Nanobody variants against a VOC family protein

The target is a VOC family protein from Actinomycetes: MARLHDIVIDCARPAVTARFWAAALDGYAVAPYDDAELARLRALGIAGPEDDPTVLVEPRGVGPRLWCRLVPEPKRTRNRLHLDLVSPAPP

The starting nanobody, numbered sequentially rather than by an antibody scheme: QVQLQESGGGLVQAGGSLRLSCAASGSISLIVGMGWYRQAPGKEREFVAGIFSNGKTNYADSVKGRFTISRDNDTVYLQMNSLKPEDTAVYYCAALSFQGVRPYHLEIYWGQGTQVTVSS

Computed backbone of the complex, before any changes:
């Protein structure tokens, strides 16, 4: 039986969408930006967290991670959903 | 993979203008941003300008008001006005793309560079 590992949400404003879901879902928060994450953004030419094209919303406990990512083609959004599944280990 | 081809570099006198172009090809459906970096001799590569798929633009402070980035389909342009000798550098096109296998991971792709030389 597969387990839900990641949910990927395509959106126009990842940081805004991530804050929305962190507020809407009990037990979830936007992942913090430490110095390593800020260095990663600079290496990719991203001005700061508000412009991060892929923002993580993580559970405090058990649950799938949510990734809010910038839609590659700016269209009328369909709020596209991408699922990433992890199979359980065999007995 | 993403291939980037720059054009439009050259020699220009101070105060002049140039327009750089960069065409993206290959696996381009996951590109979320394109932009320009530059590297002068003896210096580290620095960000110049970028445009994201949602239309947001960013500029380095040193070029604000003089350079304009724009996009038409898979081609990005850098209009460079009021050029100064300190703008002399190799200009690199860059593309920021998601990966198909791990759809939340980002990769940056680089062009080969085009020389811009601004003479006094």
């Amino acid at each position: 039986m597969a387990r839900l590992h990641d949910i990927v949400i395509d959106c126009a404003r990842p940081a805004v969408t991530a804050r929305f879901w962190a507020a809407a879902l009990d037990g979830y928060a936007v992942a913090p930006y430490d110095d390593a994450e800020l260095a990663r953004l600079r290496a990719l030419g991203i001005a700061g967290p508000e412009d991060d094209p892929t923002v993580l919303v993580e559970p405090r406990g058990v649950g799938p991670r949510l990734w809010c990512r910038l839609v590659p083609e700016p269209k009328r959004t369909r709020n596209r959903l991408h699922l990433d599944l992890v199979s359980p280990a065999p007995p | 993979q993403v291939q980037l081809q720059e054009s439009g570099g050259g020699l220009v006198q101070a105060g002049g203008s140039l327009r750089l172009s960069c065409a993206a090809s290959g696996s381009i459906s996951l590109i979320v941003g394109m932009g320009w970096y530059r590297q002068a001799p003896g210096k580290e590569r620095e960000f110049v300008a970028g445009i994201f798929s949602n239309g947001k633009t960013n500029y380095a402070d040193s070029v604000k008001g003089r350079f304009t980035i724009s996009r038409d389909n898979d081609t990005v342009y850098l209009q460079m006005n009021s050029l100064k000798p300190e703008d002399t550098a190799v200009y690199y096109c860059a593309a920021l793309s998601f990966q198909g296998v791990r759809p939340y991971h980002l990769e940056i792709y680089w062009g080969q560079g085009t020389q811009v030389t601004v003479s006094s």

All structures and outcomes here are computed predictions, plausible but untested by experiment.

Q: Binder P103 hydrogen-bonds through its backbone to target R69, while Y104 bonds to target D6 and T54 and rests against W67. What does P103T+Y104R do?

A: Predicted affinity decreases, so the starting sequence remains the working design. T103 only grazes R69, and R104 keeps just the W67 contact. The lost hydrogen bonds probably matter, though either edit could be responsible.

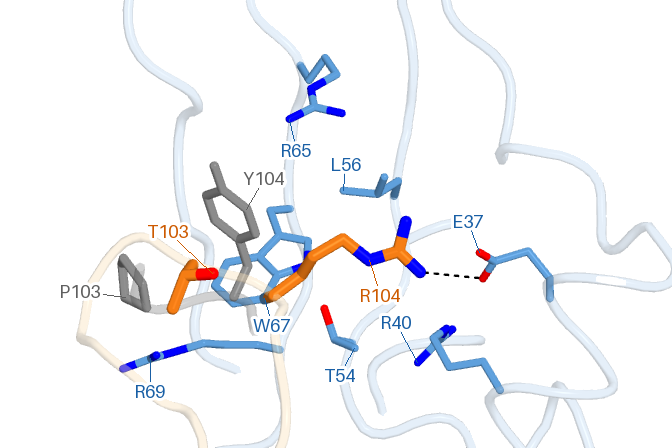
P103T+Y104R near target T54, R65, W67 and R69, with old side chains gray, new ones orange and target residues blue. The close-ups each come from a single predicted structure, whose polar contacts are dashed; some don't hold up in repeat predictions, and the text doesn't count them.

Q: Binder F52 lies against target L70, and F98 against target P53, T54 and R69. How does F52L+F98Y fare?

A: It is predicted to bind far more tightly and becomes the working design. L52 touches target I46 as well as L70. Y98 hydrogen-bonds to the backbone of target P53 and L70 and contacts T54, R69, L70 and P72. Its added hydroxyl plausibly anchors the ring, but neither edit is tested alone.

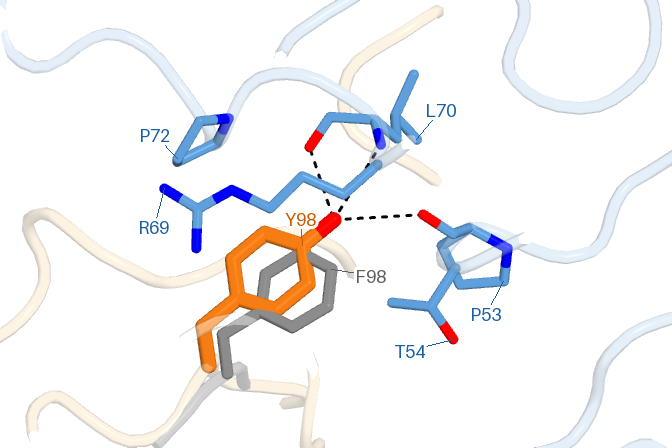
F98Y among target P53, T54, R69, L70 and P72.

Q: What happens with L30N+L106F, where binder L30 skims target P72 and L106 sits on target P53 and T54?

A: The modelled interaction gets weaker. N30 stays peripheral and F106 adds target L44, but hydrogen bonds from binder Y37 to target G45 and binder P103 to target R69 disappear. The bulkier ring may disturb how neighbouring residues sit.

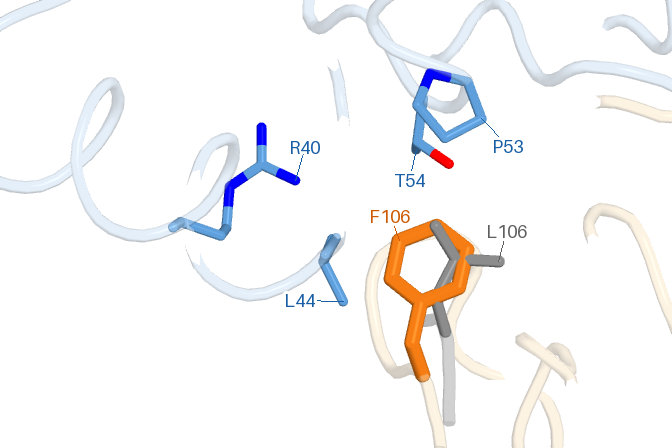
L106F beside target R40, L44, P53 and T54.

Q: Binder I31 brushes target P72, while S53 touches it and hydrogen-bonds to the target V71 backbone. What follows from I31V+S53L?

A: Predicted affinity falls. V31 has no steady partner, and L53 keeps P72 but loses the V71 bond. Binder L52 also leaves target I46 and L70. Leucine lacks serine's hydroxyl and may be too large so near the target backbone.

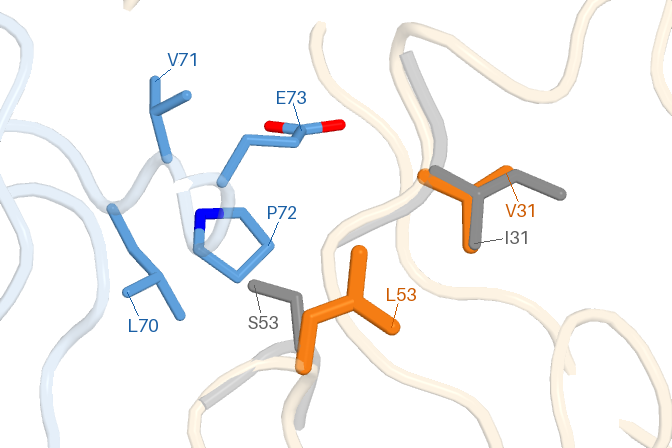
I31V+S53L beside target L70, V71, P72 and E73.

Q: In CDR3, binder Y98 bonds to target P53 and L70, and L106 contacts target P53 and T54. What about Y98A+L106I?

A: This variant is predicted to bind more weakly. A98 touches only target R69, I106 meets target L44 and P53, and the binder shifts position. Removing the ring and its hydroxyl likely takes away an anchor.

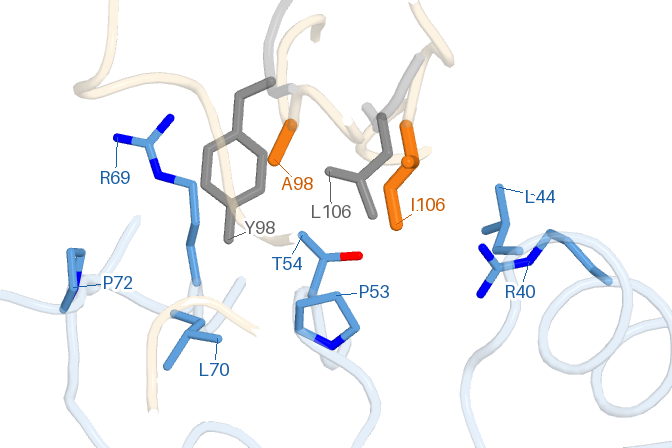
Y98A+L106I with target L44, P53, T54, R69 and L70.

Q: Binder G100 has no lasting target contact, and the P103 backbone bonds to target R69. What is the effect of G100S+P103S?

A: Predicted affinity is about the same, and the edits are not kept. S100 lightly touches R69 and S103 preserves the bond, which suggests that proline is dispensable here. Binder V101 gains a backbone bond to R69, perhaps offsetting the bond that binder Y37 loses to target G45.

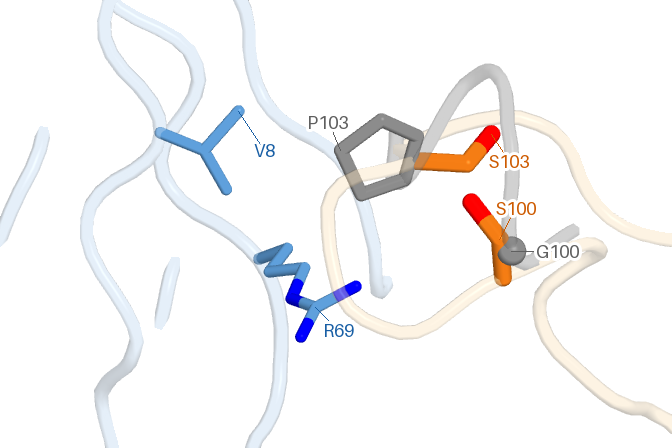
G100S+P103S near target V8 and R69.

Q: How does L96M+Y98Q compare, given that binder L96 touches target L44 and Y98 bridges target P53 and L70?

A: The modelled interaction gets much weaker. M96 still meets L44. Q98 bonds to target T54 and touches R69, but the bridge is gone. A flexible amide seems a poor substitute for tyrosine's rigid ring, although the methionine may contribute too.

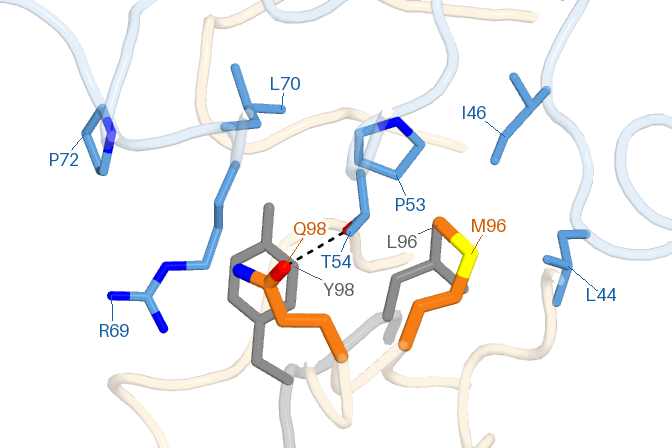
L96M+Y98Q with target L44, P53, T54, R69 and L70.

Q: Binder L52 nestles against target I46 and L70, and L96 against target L44. What does L52I+L96W bring?

A: Predicted affinity drops sharply. The variant cannot be placed reliably on the target, so its contacts are unknown. Isoleucine's branching near the backbone or tryptophan's bulk might spoil the fit to these hydrophobic patches.

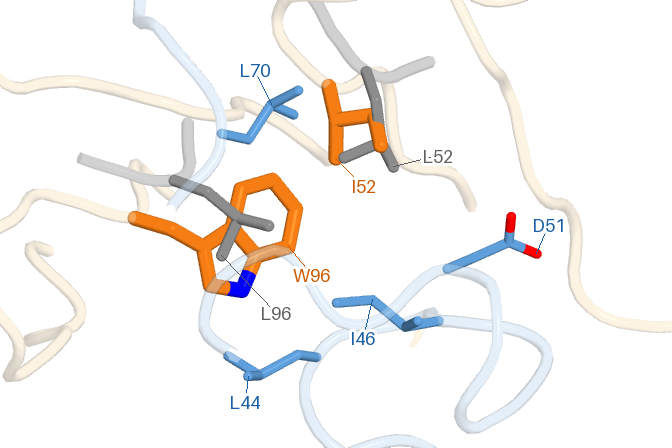
L52I+L96W with target L44, I46, D51 and L70.

Q: In CDR1, binder I31 grazes target P72, and V32 rests on target L70 and P72. How does I31K+V32M fare?

A: It is predicted to bind much more weakly. K31 finds no steady partner, M32 keeps only L70, and binder Y98 loses its close fit against L70 and P72. The longer methionine may crowd that tyrosine. Binder R102 also comes near target R65, possibly adding charge repulsion.

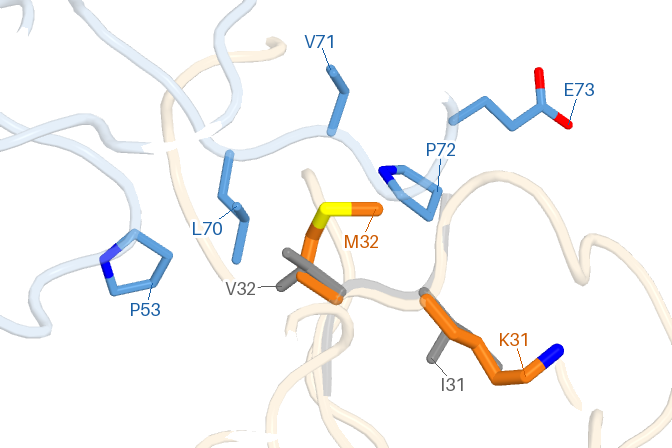
I31K+V32M near target P53, L70, P72 and E73.

Q: Binder S29 just reaches target P72, while L96 leans on target L44. What comes of S29H+L96S?

A: The modelled interaction is essentially unchanged, and the working design stays. H29 remains marginal, and S96 hardly reaches L44. This suggests that the leucine contact contributes little, unless the histidine compensates for its loss.

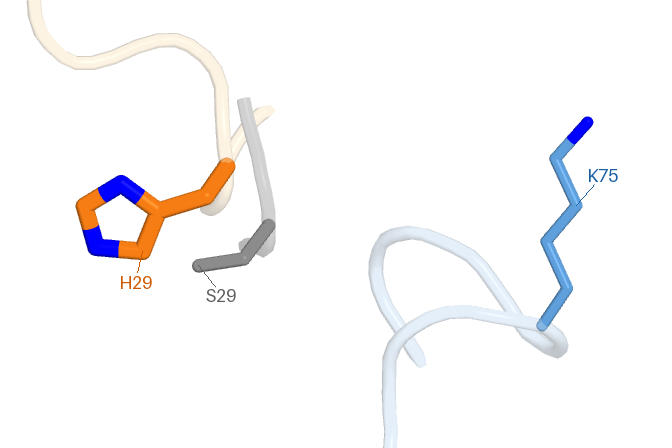
S29H near target K75.

Q: What about S53Y+L96F, where binder S53 bonds to the target V71 backbone and L96 contacts target L44?

A: Predicted affinity decreases. Y53 touches target P72 without the V71 bond, F96 retains L44, and binder L52 and Y98 no longer press against target L70. Tyrosine's hydroxyl probably lies too far out to replace serine's.

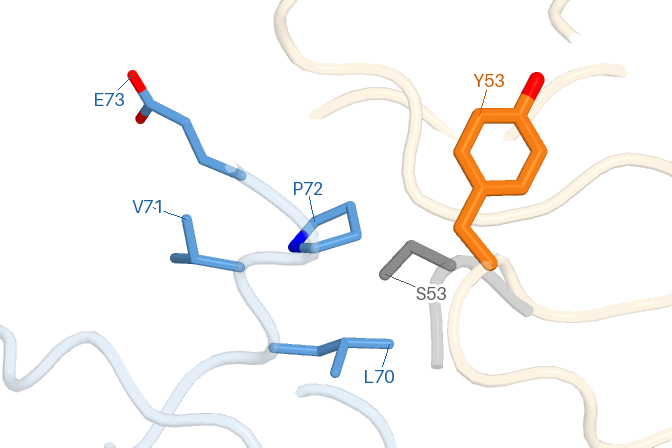
S53Y beside target L70, V71, P72 and E73.

Q: Binder I28 makes no consistent target contact, while L106 covers target P53 and T54. What does I28Q+L106T do?

A: The modelled interaction becomes far weaker. No dependable bound arrangement emerges, so contacts cannot explain the result. Threonine may offer too little hydrophobic surface, or glutamine may alter the shape of CDR1.

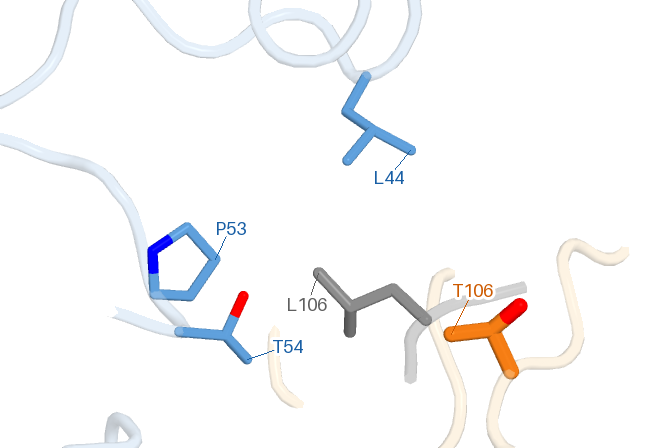
L106T overlaid on the working design's pose, with target L44, P53 and T54.

Q: Binder L30 skims target P72, and Y98 spans target P53, T54, R69, L70 and P72. What happens with L30I+Y98T?

A: Predicted affinity decreases greatly. I30 has no stable contact, and T98 retains only T54 and R69. The binder moves, and its S53 loses the bond to target V71. Threonine has a hydroxyl but is presumably too short to put it where tyrosine does.

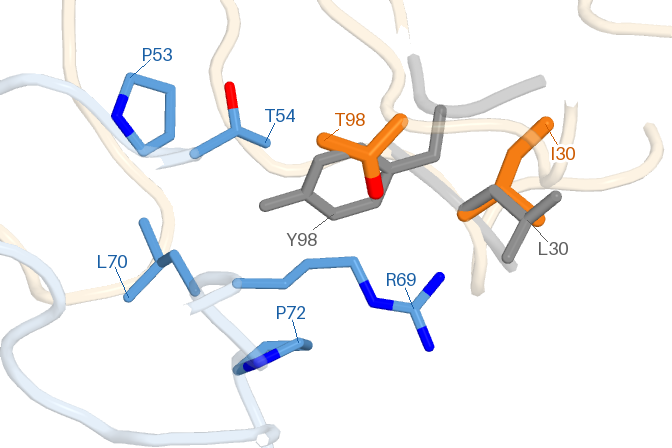
L30I+Y98T with target P53, T54, R69, L70 and P72.

Q: How does I31H+P103D compare, when binder I31 brushes target P72 and the P103 backbone bonds to target R69?

A: The variant is predicted to bind more weakly. H31 grazes target P72 and E73, and D103 keeps the backbone bond without forming a salt bridge. Binder Y98 loses its close fit to target L70, but the contacts offer no clear explanation.

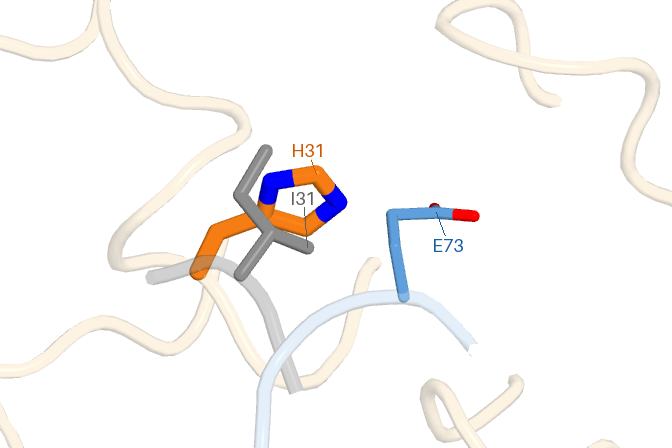
I31H near target E73.

Q: Binder K56 forms a salt bridge with target D51, and L106 lies on target P53 and T54. What follows from K56S+L106F?

A: Predicted affinity falls steeply. S56 scarcely reaches D51, F106 again adds target L44, and binder Y37, P103 and Y104 lose hydrogen bonds. The decline exceeds that of L30N+L106F, suggesting that the charge pair matters.

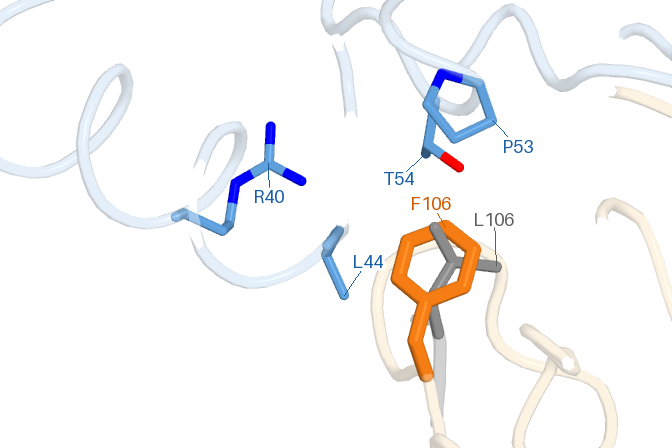
L106F among target R40, L44, P53 and T54.

Q: Binder V101 and R102 sit in CDR3 without steady target contacts. What is the effect of V101P+R102N?

A: Predicted affinity increases, and this variant becomes the working design. Neither new residue steadily touches the target, and binder Y98 loses contact with target P72, so contacts do not explain the gain. Proline may stiffen the loop, or removing arginine may ease repulsion from target R65.

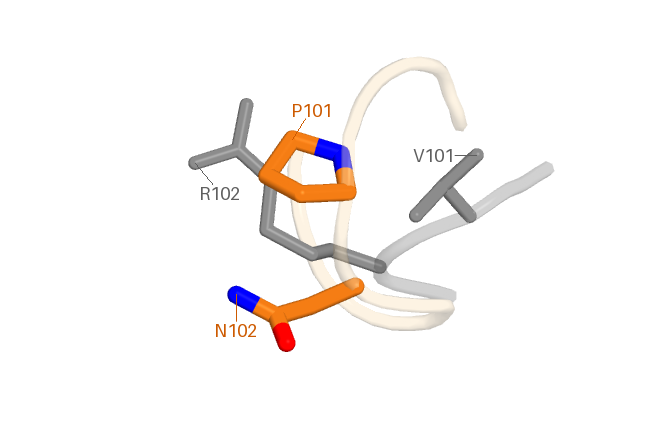
V101P+R102N, with no target residue near enough to draw.

Q: Binder S53 bonds to the target V71 backbone, while Y104 bonds to target D6 and R65 and touches W67. What does S53L+Y104F bring?

A: The modelled interaction gets much weaker. L53 touches target P72 and F104 meets target D6, V8 and W67, but neither forms hydrogen bonds. Binder N54 also loses its bond to target A12. Nonpolar contact apparently cannot repay the loss of the hydroxyls.

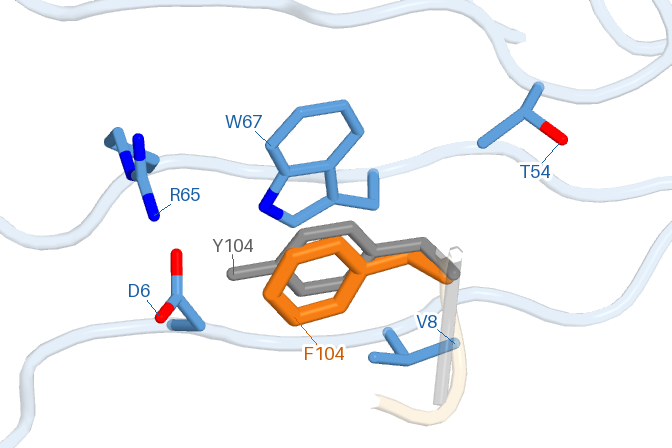
Y104F among target D6, V8, R65 and W67.

Q: Binder L30 lightly touches target P72, while Y98 bonds to target P53 and L70 and rests on T54 and R69. How does L30E+Y98D fare?

A: It is predicted to bind far more weakly. E30 has no steady partner. D98 forms a salt bridge with R69 but gives up the tyrosine's other partners, and binder P103 loses its R69 bond. The charge pair seems unable to replace the ring's reach.

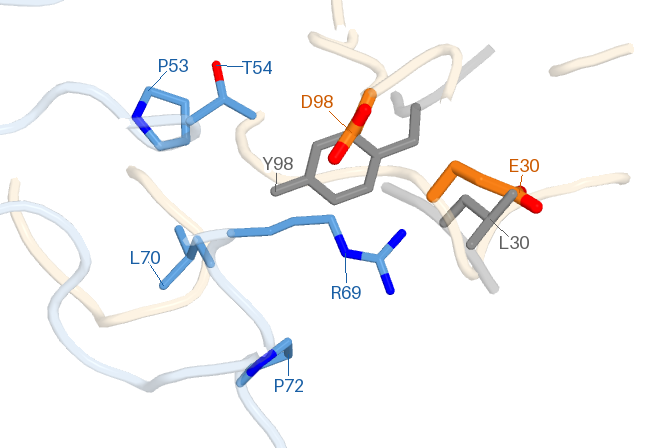
L30E+Y98D with target P53, T54, R69, L70 and P72.

The best design overall carries F52L+F98Y+V101P+R102N and is predicted to bind far more tightly than the start, with moderate confidence in its modelled interface.

Its sequence is: QVQLQESGGGLVQAGGSLRLSCAASGSISLIVGMGWYRQAPGKEREFVAGILSNGKTNYADSVKGRFTISRDNDTVYLQMNSLKPEDTAVYYCAALSYQGPNPYHLEIYWGQGTQVTVSS

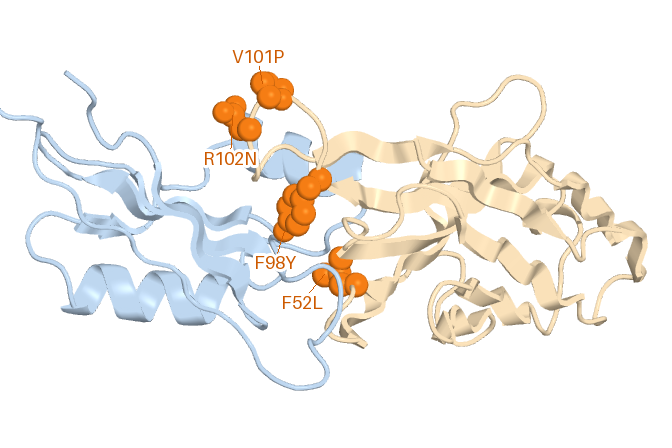
The final complex, with the target pale blue, the binder pale orange and side chains changed from the start as orange spheres.

For this target, the predictions favor binder hydroxyl groups placed at the right distance: tyrosine at 98 for the backbone of target P53 and L70, serine at 53 for the backbone of target V71, and tyrosine at 104 for target D6 and R65. They also favor a positive side chain at binder 56, opposite target D51. Modest aliphatic side chains appear to suit the surrounding patches, with binder V32 on target L70 and P72, L52 on target I46 and L70, and L106 on target P53 and T54. Binder P101 and N102 are favored together despite lacking steady contacts, while positions 29, 96, 100 and 103 tolerate some change.

Because the edits come in pairs, each single-position preference is an inference. With that caution, the predictions argue against removing the binder's ring at 98, its hydroxyl at 104 or its charge at 56, and against adding bulk at 32, 53 or 106.